# Mutating a nanobody against an archaeal pyridoxamine 5'-phosphate oxidase domain protein

A glutamine on an acidic helix lay at the heart of this binding site, within reach of all three complementarity-determining regions (CDRs) of a nanobody. The target was an archaeal pyridoxamine 5'-phosphate oxidase N-terminal domain-containing protein.

Target sequence: MRIPEEIRNILYGNYFGYVCTSDKNDQPHLTPVFFIYDENSQKLFFITNDRSKKVKNLAENPNISITIDIRDPVNPFNNEGVMAQGTATITDKAPIYFLSEETLQLYYDIYQEFKSKYQKVIENKPLGENDVIIQINVEKIVYWKGPHFKSVLFKKDE

Starting nanobody: QVQLQESGGGLEQPGGSLRLSCATSGVISSLNRMGWYRQAPGKQRELVATFFEGGDTLYADFVEGRFTISRDNAKNTVYLQMNGLRPEDTAVYYCHALRRGSTRFTYESYWGQGTQVTVSS

Here is the predicted structure of the unmutated complex.
């Protein structure tokens, strides 16, 4: 499913988003992440520490959202953004030498994508020992610009 | 279809050397990753060394600088030079290759038949 151009520009043109997770008691947790979006798979990816609160929350509750916003420093009514929501998959954590061949390649490709986007932010470490990849299966995107909102829903086979 | 053929295994003494070779049926540059795995009887298969397409290499910690992975693109062959062999290196060594699938972040793996390396105690 092809998303509208304004949404696509935000997801591909920006590097930071704020991810919201919650535990079994509905306590929200909101923190910034670096992310990658892939339109063809309808997935959003970020890397985080395997002991983080995000990972603990997602183990109990796979529901997740991420917001990317663009603020106008002169006129805040020109602010623009997207929120993507869906369900998360956490990569299995194992010593790197026991990862499946495909999972090892996924880590490598995601790290190369981040290195391409952030130049020198992820130096000297192609893979972090305590990192996991979070994959967001995107189910809904909400776009806003000023007072205007637009939603895209991704179909499920049901 | 990519086909992989290993050679160079055999019996060695502790401290000895072997050179494993893996010939491919296709152009090596069309593969995203190639490397070597090993599996001893009753143990989980584990990574030994791998080349990523960008030239990055990854070695398992147990290699401890004793093994070197290399390739010859003209011969479509990947090598594992094994020095300082120890009895615990005894295993079947498998050549592995990986190609990205048509959908981004999907992958296809190819395996050789394996070559036995035995290091006597």
């Amino acid at each position: 499913m092809r998303i509208p151009e304004e949404i696509r520009n935000i997801l591909y043109g920006n590097y930071f988003g704020y991810v919201c997770t919650s535990d079994k008691n509905d306590q929200p947790h909101l923190t910034p992440v670096f992310f990658i979006y892939d339109e063809n798979s309808q997935k959003l990816f970020f890397i985080t520490n395997d002991r983080s609160k995000k990972v603990k929350n997602l183990a109990e509750n796979p529901n997740i959202s991420i917001t990317i916003d663009i603020r106008d420093p002169v006129n805040p009514f020109n602010n623009e953004g997207v929120m993507a929501q869906g369900t998360a998959t956490i990569t299995d954590k194992a010593p790197i030498y026991f990862l499946s061949e495909e999972t090892l390649q996924l880590y490598y490709d995601i790290y190369q994508e981040f290195k391409s986007k952030y130049q020198k932010v992820i130096e000297n470490k192609p893979l972090g020992e305590n990192d996991v990849i979070i994959q967001i299966n995107v189910e809904k995107i909400v776009y806003w610009k000023g007072p205007h909102f637009k939603s895209v829903l991704f179909k499920k086979d049901e | 279809q990519v086909q992989l053929q290993e050679s160079g295994g055999g019996l060695e003494q502790p401290g000895g050397s072997l050179r494993l070779s893996c010939a491919t049926s296709g152009v090596i540059s069309s593969l995203n990753r190639m490397g070597w795995y090993r599996q001893a009887p009753g143990k989980q298969r584990e990574l030994v060394a791998t080349f990523f397409e960008g030239g990055d290499t990854l070695y398992a910690d147990f290699v401890e600088g004793r093994f070197t992975i290399s390739r010859d693109n003209a011969k479509n062959t990947v090598y594992l030079q094994m020095n300082g062999l120890r009895p615990e290196d005894t295993a079947v060594y498998y050549c592995h290759a990986l190609r990205r699938g048509s959908t981004r972040f999907t992958y296809e793996s190819y395996w050789g038949q394996g070559t036995q390396v035995t290091v006597s105690s």

Numbering runs sequentially along each chain and follows no antibody scheme. Binding was never measured; every structure and outcome here came from a predictive model.

At the start, CDR3 covered the target's helix around Gln105 and reached a strand at Asp38, while the nanobody's framework met a target loop at Tyr97 and Phe98. Each variant was built on the best design so far, the current lead, and compared with it.

## Phe52→Tyr

In CDR2, Phe52 rested against the target's Leu104, Gln105 and Tyr108. Mutation to tyrosine left predicted affinity essentially unchanged. The new ring still met Gln105 and Tyr108, though not Leu104, and its hydroxyl found no partner. Phenylalanine stayed.

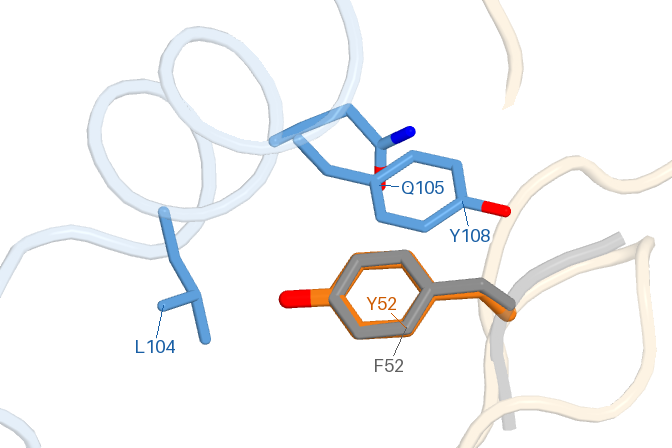
Phe52→Tyr, with the old side chain in gray, the new one in orange and the target's Leu104, Gln105 and Tyr108 in blue. Here and below, any dashes link polar atoms that lie close in one sampled model; only those that persist from model to model count as bonds in the text.

## Thr103→Ile

Thr103 in CDR3 had no lasting contact with the target. The isoleucine variant ranked better and became the current lead.

Ile103 only grazed the target's Ser41. Elsewhere, the target's Glu101 gained packing from the binder's Arg33 and lost it from Tyr37 and Leu98. Isoleucine keeps threonine's branched shape while adding nonpolar surface, which may have suited the loop, but the contacts did not clearly explain the gain.

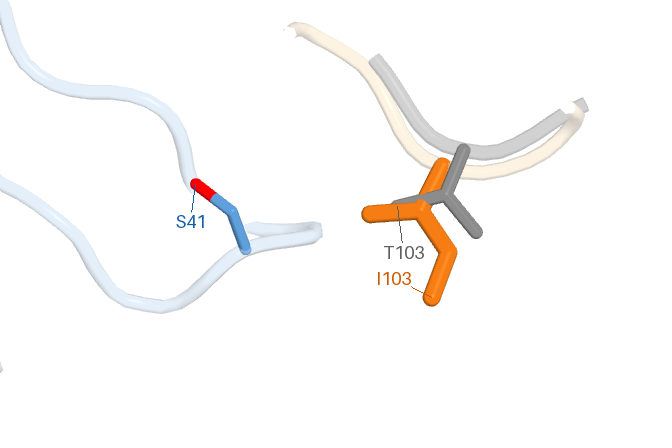
Thr103→Ile beside the target's Ser41.

## Tyr107→His

Tyr107 in CDR3 lay across the target's Glu102, Gln105, Leu106 and Asp109, hydrogen bonding to the last. With histidine, predicted affinity decreased sharply, and the mutation was dropped.

His107 reached only Gln105, and the binder's Arg33 stopped packing against that glutamine. The smaller ring probably could not span the helix turns that tyrosine had bridged.

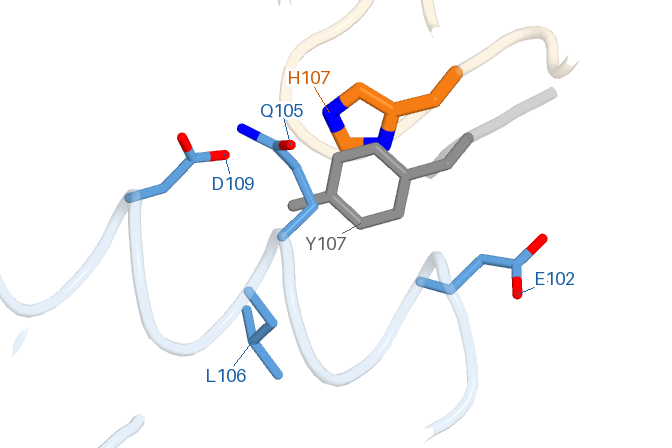
Tyr107→His with the target's Glu102, Gln105, Leu106 and Asp109.

## Ser102→Arg

Ser102, also in CDR3, made no consistent contact with the target. Arginine ranked about the same and was not adopted. It found no steady partner either, and the binder's Arg33 lost its packing on the target's Glu101. Extra positive charge apparently offered little without an acid to pair with.

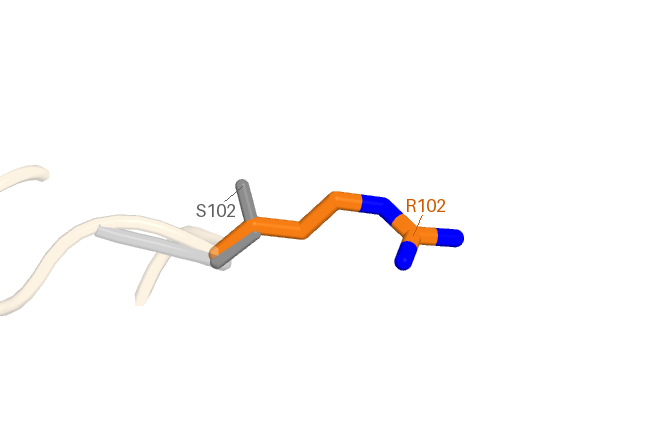
Ser102→Arg, with no target residue close enough to be drawn.

## Arg104→Asn

Arg104 in CDR3 leaned on the target's Asp38 and formed salt bridges with both Asp38 and Glu113. The asparagine variant outperformed the current lead in silico and replaced it, carrying Ile103 along.

Asn104 packed against the target's Asp38 and Asn40, hydrogen bonding to the former and, through its backbone, to the latter. The binder's Phe105 also reached the target's Glu113, while Arg33 lost its packing on the target's Glu101. A short polar residue may have seated the loop more snugly, outweighing salt bridges that required a long, flexible side chain to hold still.

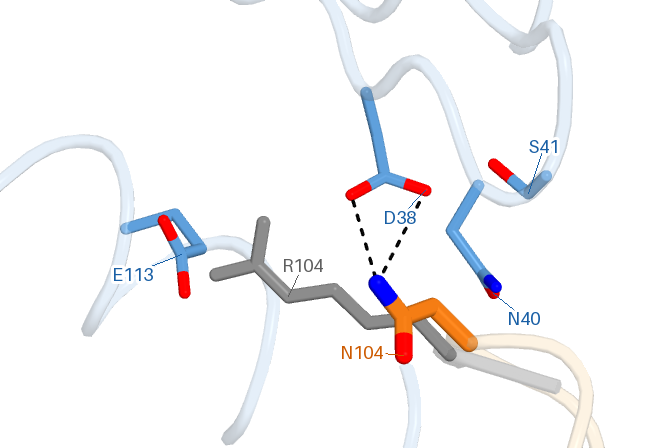
Arg104→Asn with the target's Asp38, Asn40, Ser41 and Glu113.

## Phe52→Leu

In the current lead, Phe52 of CDR2 touched the target's Gln105 and Tyr108. The leucine variant was expected to be a much weaker binder and was set aside. It could not be placed reliably on the target. Since tyrosine had been tolerated, the position seemed to need a flat aromatic ring rather than hydrophobicity alone.

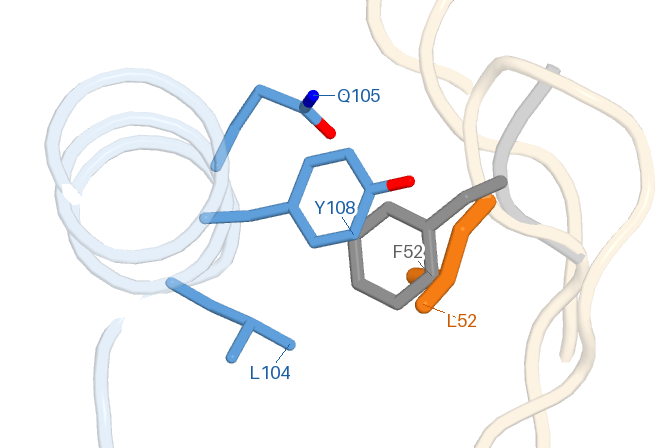
Phe52→Leu, laid onto the earlier design's pose, with the target's Leu104, Gln105 and Tyr108.

## Leu58→His

Leu58 in CDR2 sat against a hydrophobic patch formed by the target's Ile96 and Leu104. Histidine ranked far worse, so leucine remained.

His58 merely brushed the target's Ile96 and Tyr97. The binder's Arg33 lost its hydrogen bonds to the target's Gln105 and Glu101 backbone, and framework Gln44 left the target's Phe98, although Leu98 in CDR3 picked up the target's Glu102. A polar ring likely fitted the patch poorly and disturbed the wider interface.

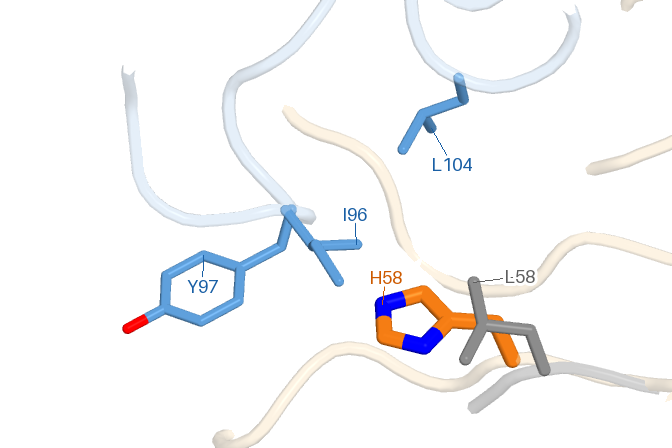
Leu58→His with the target's Ile96, Tyr97 and Leu104.

## Asn32→Ala

Asn32 in CDR1 had no stable partner on the target. Predicted affinity increased with alanine, which joined Ile103 and Asn104 in the current lead.

Ala32 made only glancing contact with the target's Gln105, too little to explain the result. One possibility is that a smaller residue helped CDR1 position the neighboring Arg33.

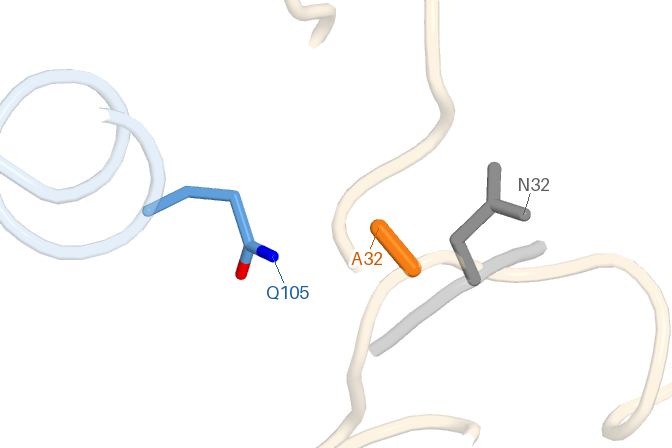
Asn32→Ala near the target's Gln105.

## Tyr107→Glu

The binder's Tyr107 still covered the target's Glu102, Gln105 and Leu106 and hydrogen bonded to Asp109. Glutamate underperformed badly in silico and was discarded. No dependable binding pose emerged. The mutation removed the ring and would have put a negative charge between the target's Glu102 and Asp109, so lost packing and repulsion were both plausible causes.

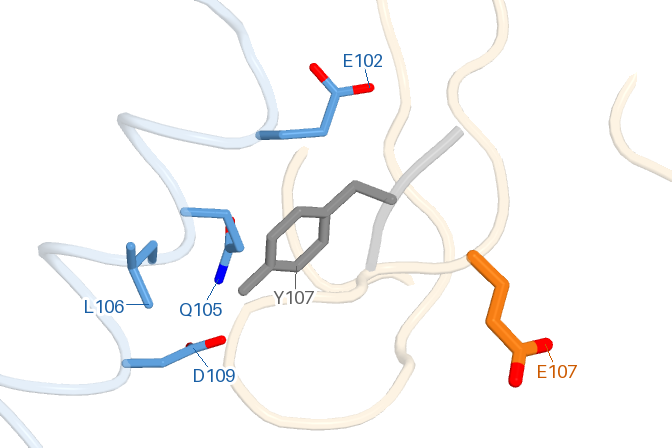
Tyr107→Glu with the target's Glu102, Gln105, Leu106 and Asp109.

## Asn104→Arg

Asn104 in CDR3 held the target's Asp38 and Asn40 through packing and hydrogen bonds. Restoring the original arginine caused a large decrease in predicted affinity, and asparagine was kept.

Arg104 touched Asp38 and formed a salt bridge with the target's Glu113, but lacked asparagine's hydrogen bonds. This reversal supported the idea that close polar fit mattered more here than opposite charge.

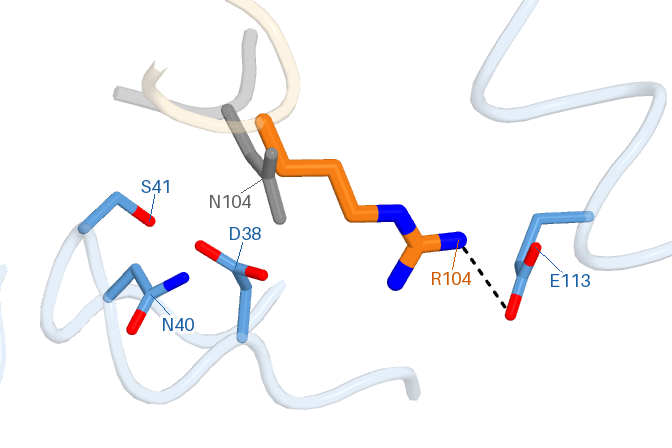
Asn104→Arg with the target's Asp38, Asn40, Ser41 and Glu113.

## Leu98→Phe

Leu98 in CDR3 rested on the target's Gln105. The phenylalanine variant ranked much worse and went no further.

The ring touched the target's Glu101 and Glu102 as well as Gln105. However, the binder's Tyr107 came away from the target's Glu102 and Leu106, and Ser109 in CDR3 lost its hydrogen bond to Glu102. The added bulk seemed to win contacts by crowding out more valuable ones.

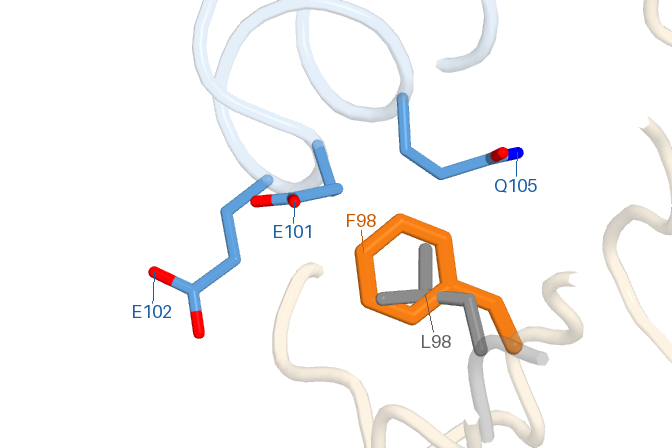
Leu98→Phe with the target's Glu101, Glu102 and Gln105.

## Phe105→Lys

Phe105 in CDR3 nestled among the target's Phe45, Leu106 and Ile110, also touching Asp38 and Asp109. With lysine, the nanobody was expected to be a far weaker binder, and the current lead stood.

Lys105 still reached the hydrophobic residues and added a salt bridge to the target's Glu113. That pairing probably could not repay the cost of replacing a broad ring with a thin, charged chain in a nonpolar pocket.

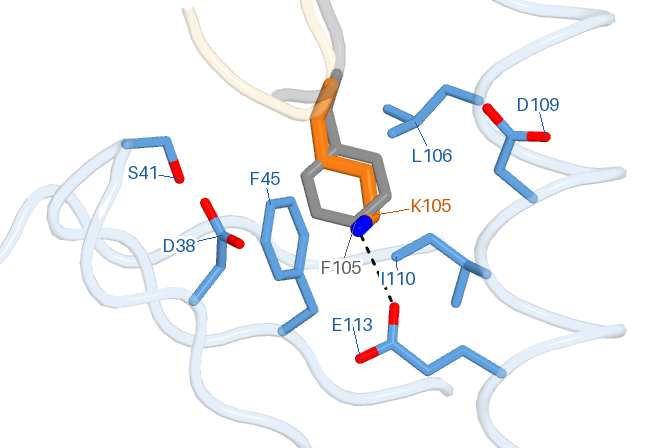
Phe105→Lys with the target's Asp38, Ser41, Phe45, Leu106, Asp109, Ile110 and Glu113.

## Ser109→Thr

Ser109, late in CDR3, hydrogen bonded to the target's Glu102. Threonine performed on a par with it in silico and was not carried forward. The bond survived, and both Thr109 and the binder's Leu98 gained contact with the target's Glu101. The shared hydroxyl appeared to matter more than the extra packing.

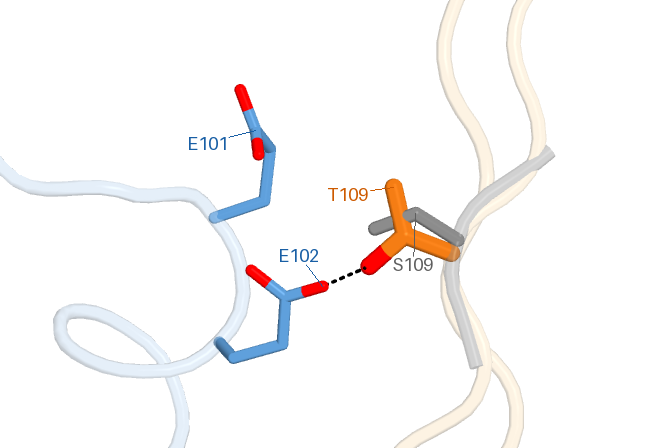
Ser109→Thr with the target's Glu101 and Glu102.

## Tyr107→Leu

This mutation replaced the CDR3 tyrosine that spanned the target's Glu102, Gln105 and Leu106 and bonded to Asp109. Predicted affinity fell steeply, so tyrosine was retained. The model settled on no trustworthy pose. Leucine is hydrophobic but has neither ring nor hydroxyl, which suggested that nonpolar bulk was not enough.

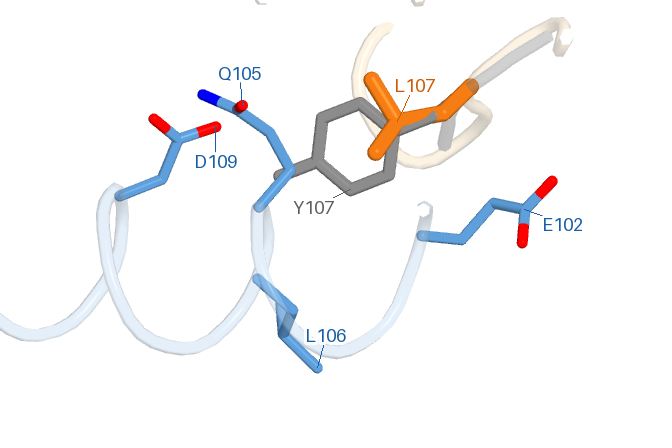
Tyr107→Leu, laid onto the earlier design's pose, with the target's Glu102, Gln105, Leu106 and Asp109.

## Ser102→Arg alongside Ala32 and Asn104

By now, Ser102 in CDR3 lightly touched the target's Asn40. Arginine again made no real difference to the ranking, and serine stayed. The longer side chain only skimmed Asn40 too, consistent with a position at the edge of the interface.

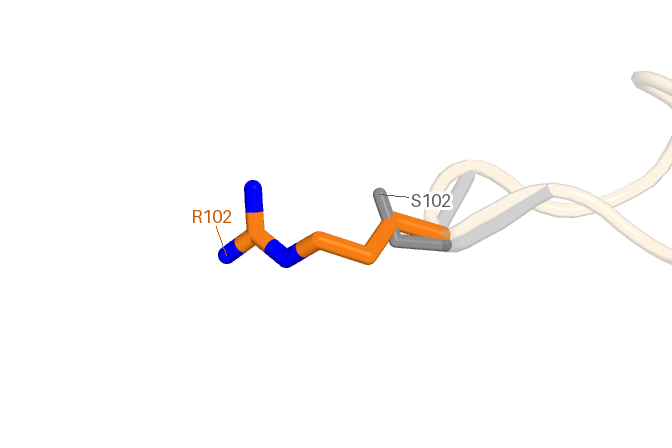
Ser102→Arg in the later design, with no target residue near enough to be drawn.

## Tyr107→Asn

Asparagine was next substituted for the binder's Tyr107, with its packing on the target's Glu102, Gln105 and Leu106 and its hydrogen bond to Asp109. The variant ranked far below the current lead and was rejected.

Asn107 scarcely reached Gln105. The binder also lost packing from Tyr37 to the target's Glu101 and from Phe105 to the target's Leu106, along with the backbone bond from Asn104 to the target's Asn40. Tyrosine may therefore have braced the surrounding loop as well as gripping the helix.

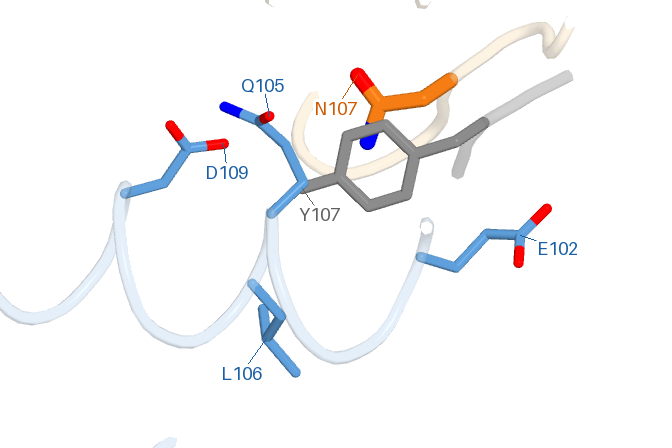
Tyr107→Asn with the target's Glu102, Gln105, Leu106 and Asp109.

## Ser102→Tyr

Ser102 of the binder had just its faint contact with the target's Asn40. Predicted affinity held about level with tyrosine, leaving the current lead in place. The ring touched Asn40 only marginally, suggesting that the target offered little for a larger side chain here.

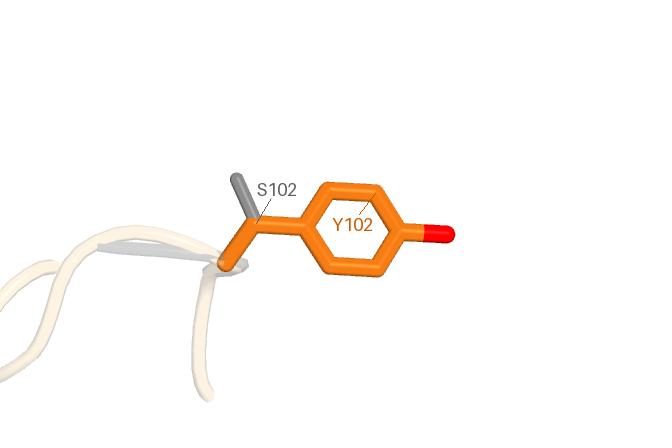
Ser102→Tyr, with no target residue close enough to be drawn.

## Asn32→Ala/Thr103→Ile/Arg104→Asn

The best design combined these three mutations. It ranked far better than the starting nanobody, and its interface was predicted with confidence.

Final sequence: QVQLQESGGGLEQPGGSLRLSCATSGVISSLARMGWYRQAPGKQRELVATFFEGGDTLYADFVEGRFTISRDNAKNTVYLQMNGLRPEDTAVYYCHALRRGSINFTYESYWGQGTQVTVSS

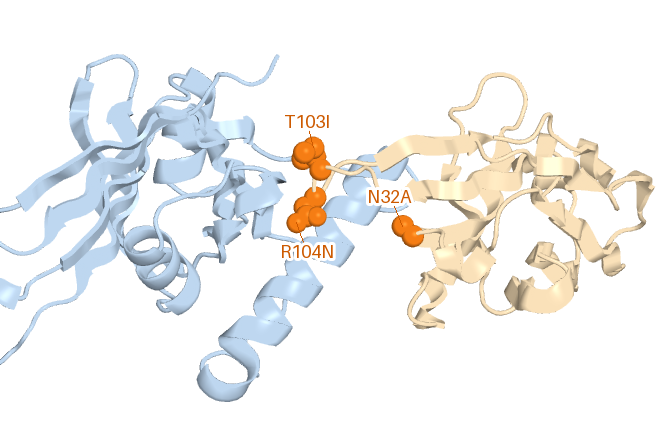
The final complex, with the target in pale blue, the binder in pale orange and the side chains that differ from the start as orange spheres.

## What this target wants from a binder

The predictions favored aromatic anchors on the binder: Tyr107 across the target's helix and bonded to its Asp109, Phe105 in the hydrophobic pocket, and phenylalanine or tyrosine at position 52. They preferred leucine at 58 and 98, and asparagine over arginine at 104. Serine and threonine served equally at 109. Ala32 and Ile103 helped for less obvious reasons, while position 102 was indifferent to the residues tried.

Other modelled contacts persisted but were never tested by mutation, including the binder's Arg33 with the target's Gln105, its Arg100 with the target's Asp109, and its framework with the target's Tyr97 and Phe98.

The predictions argued against shrinking the aromatic anchors, putting polar or charged groups on hydrophobic patches, and crowding Tyr107 with a ring at binder position 98. Although the site was acidic, no added positive charge improved predicted affinity; the model favored close fit and well-placed hydrogen bonds.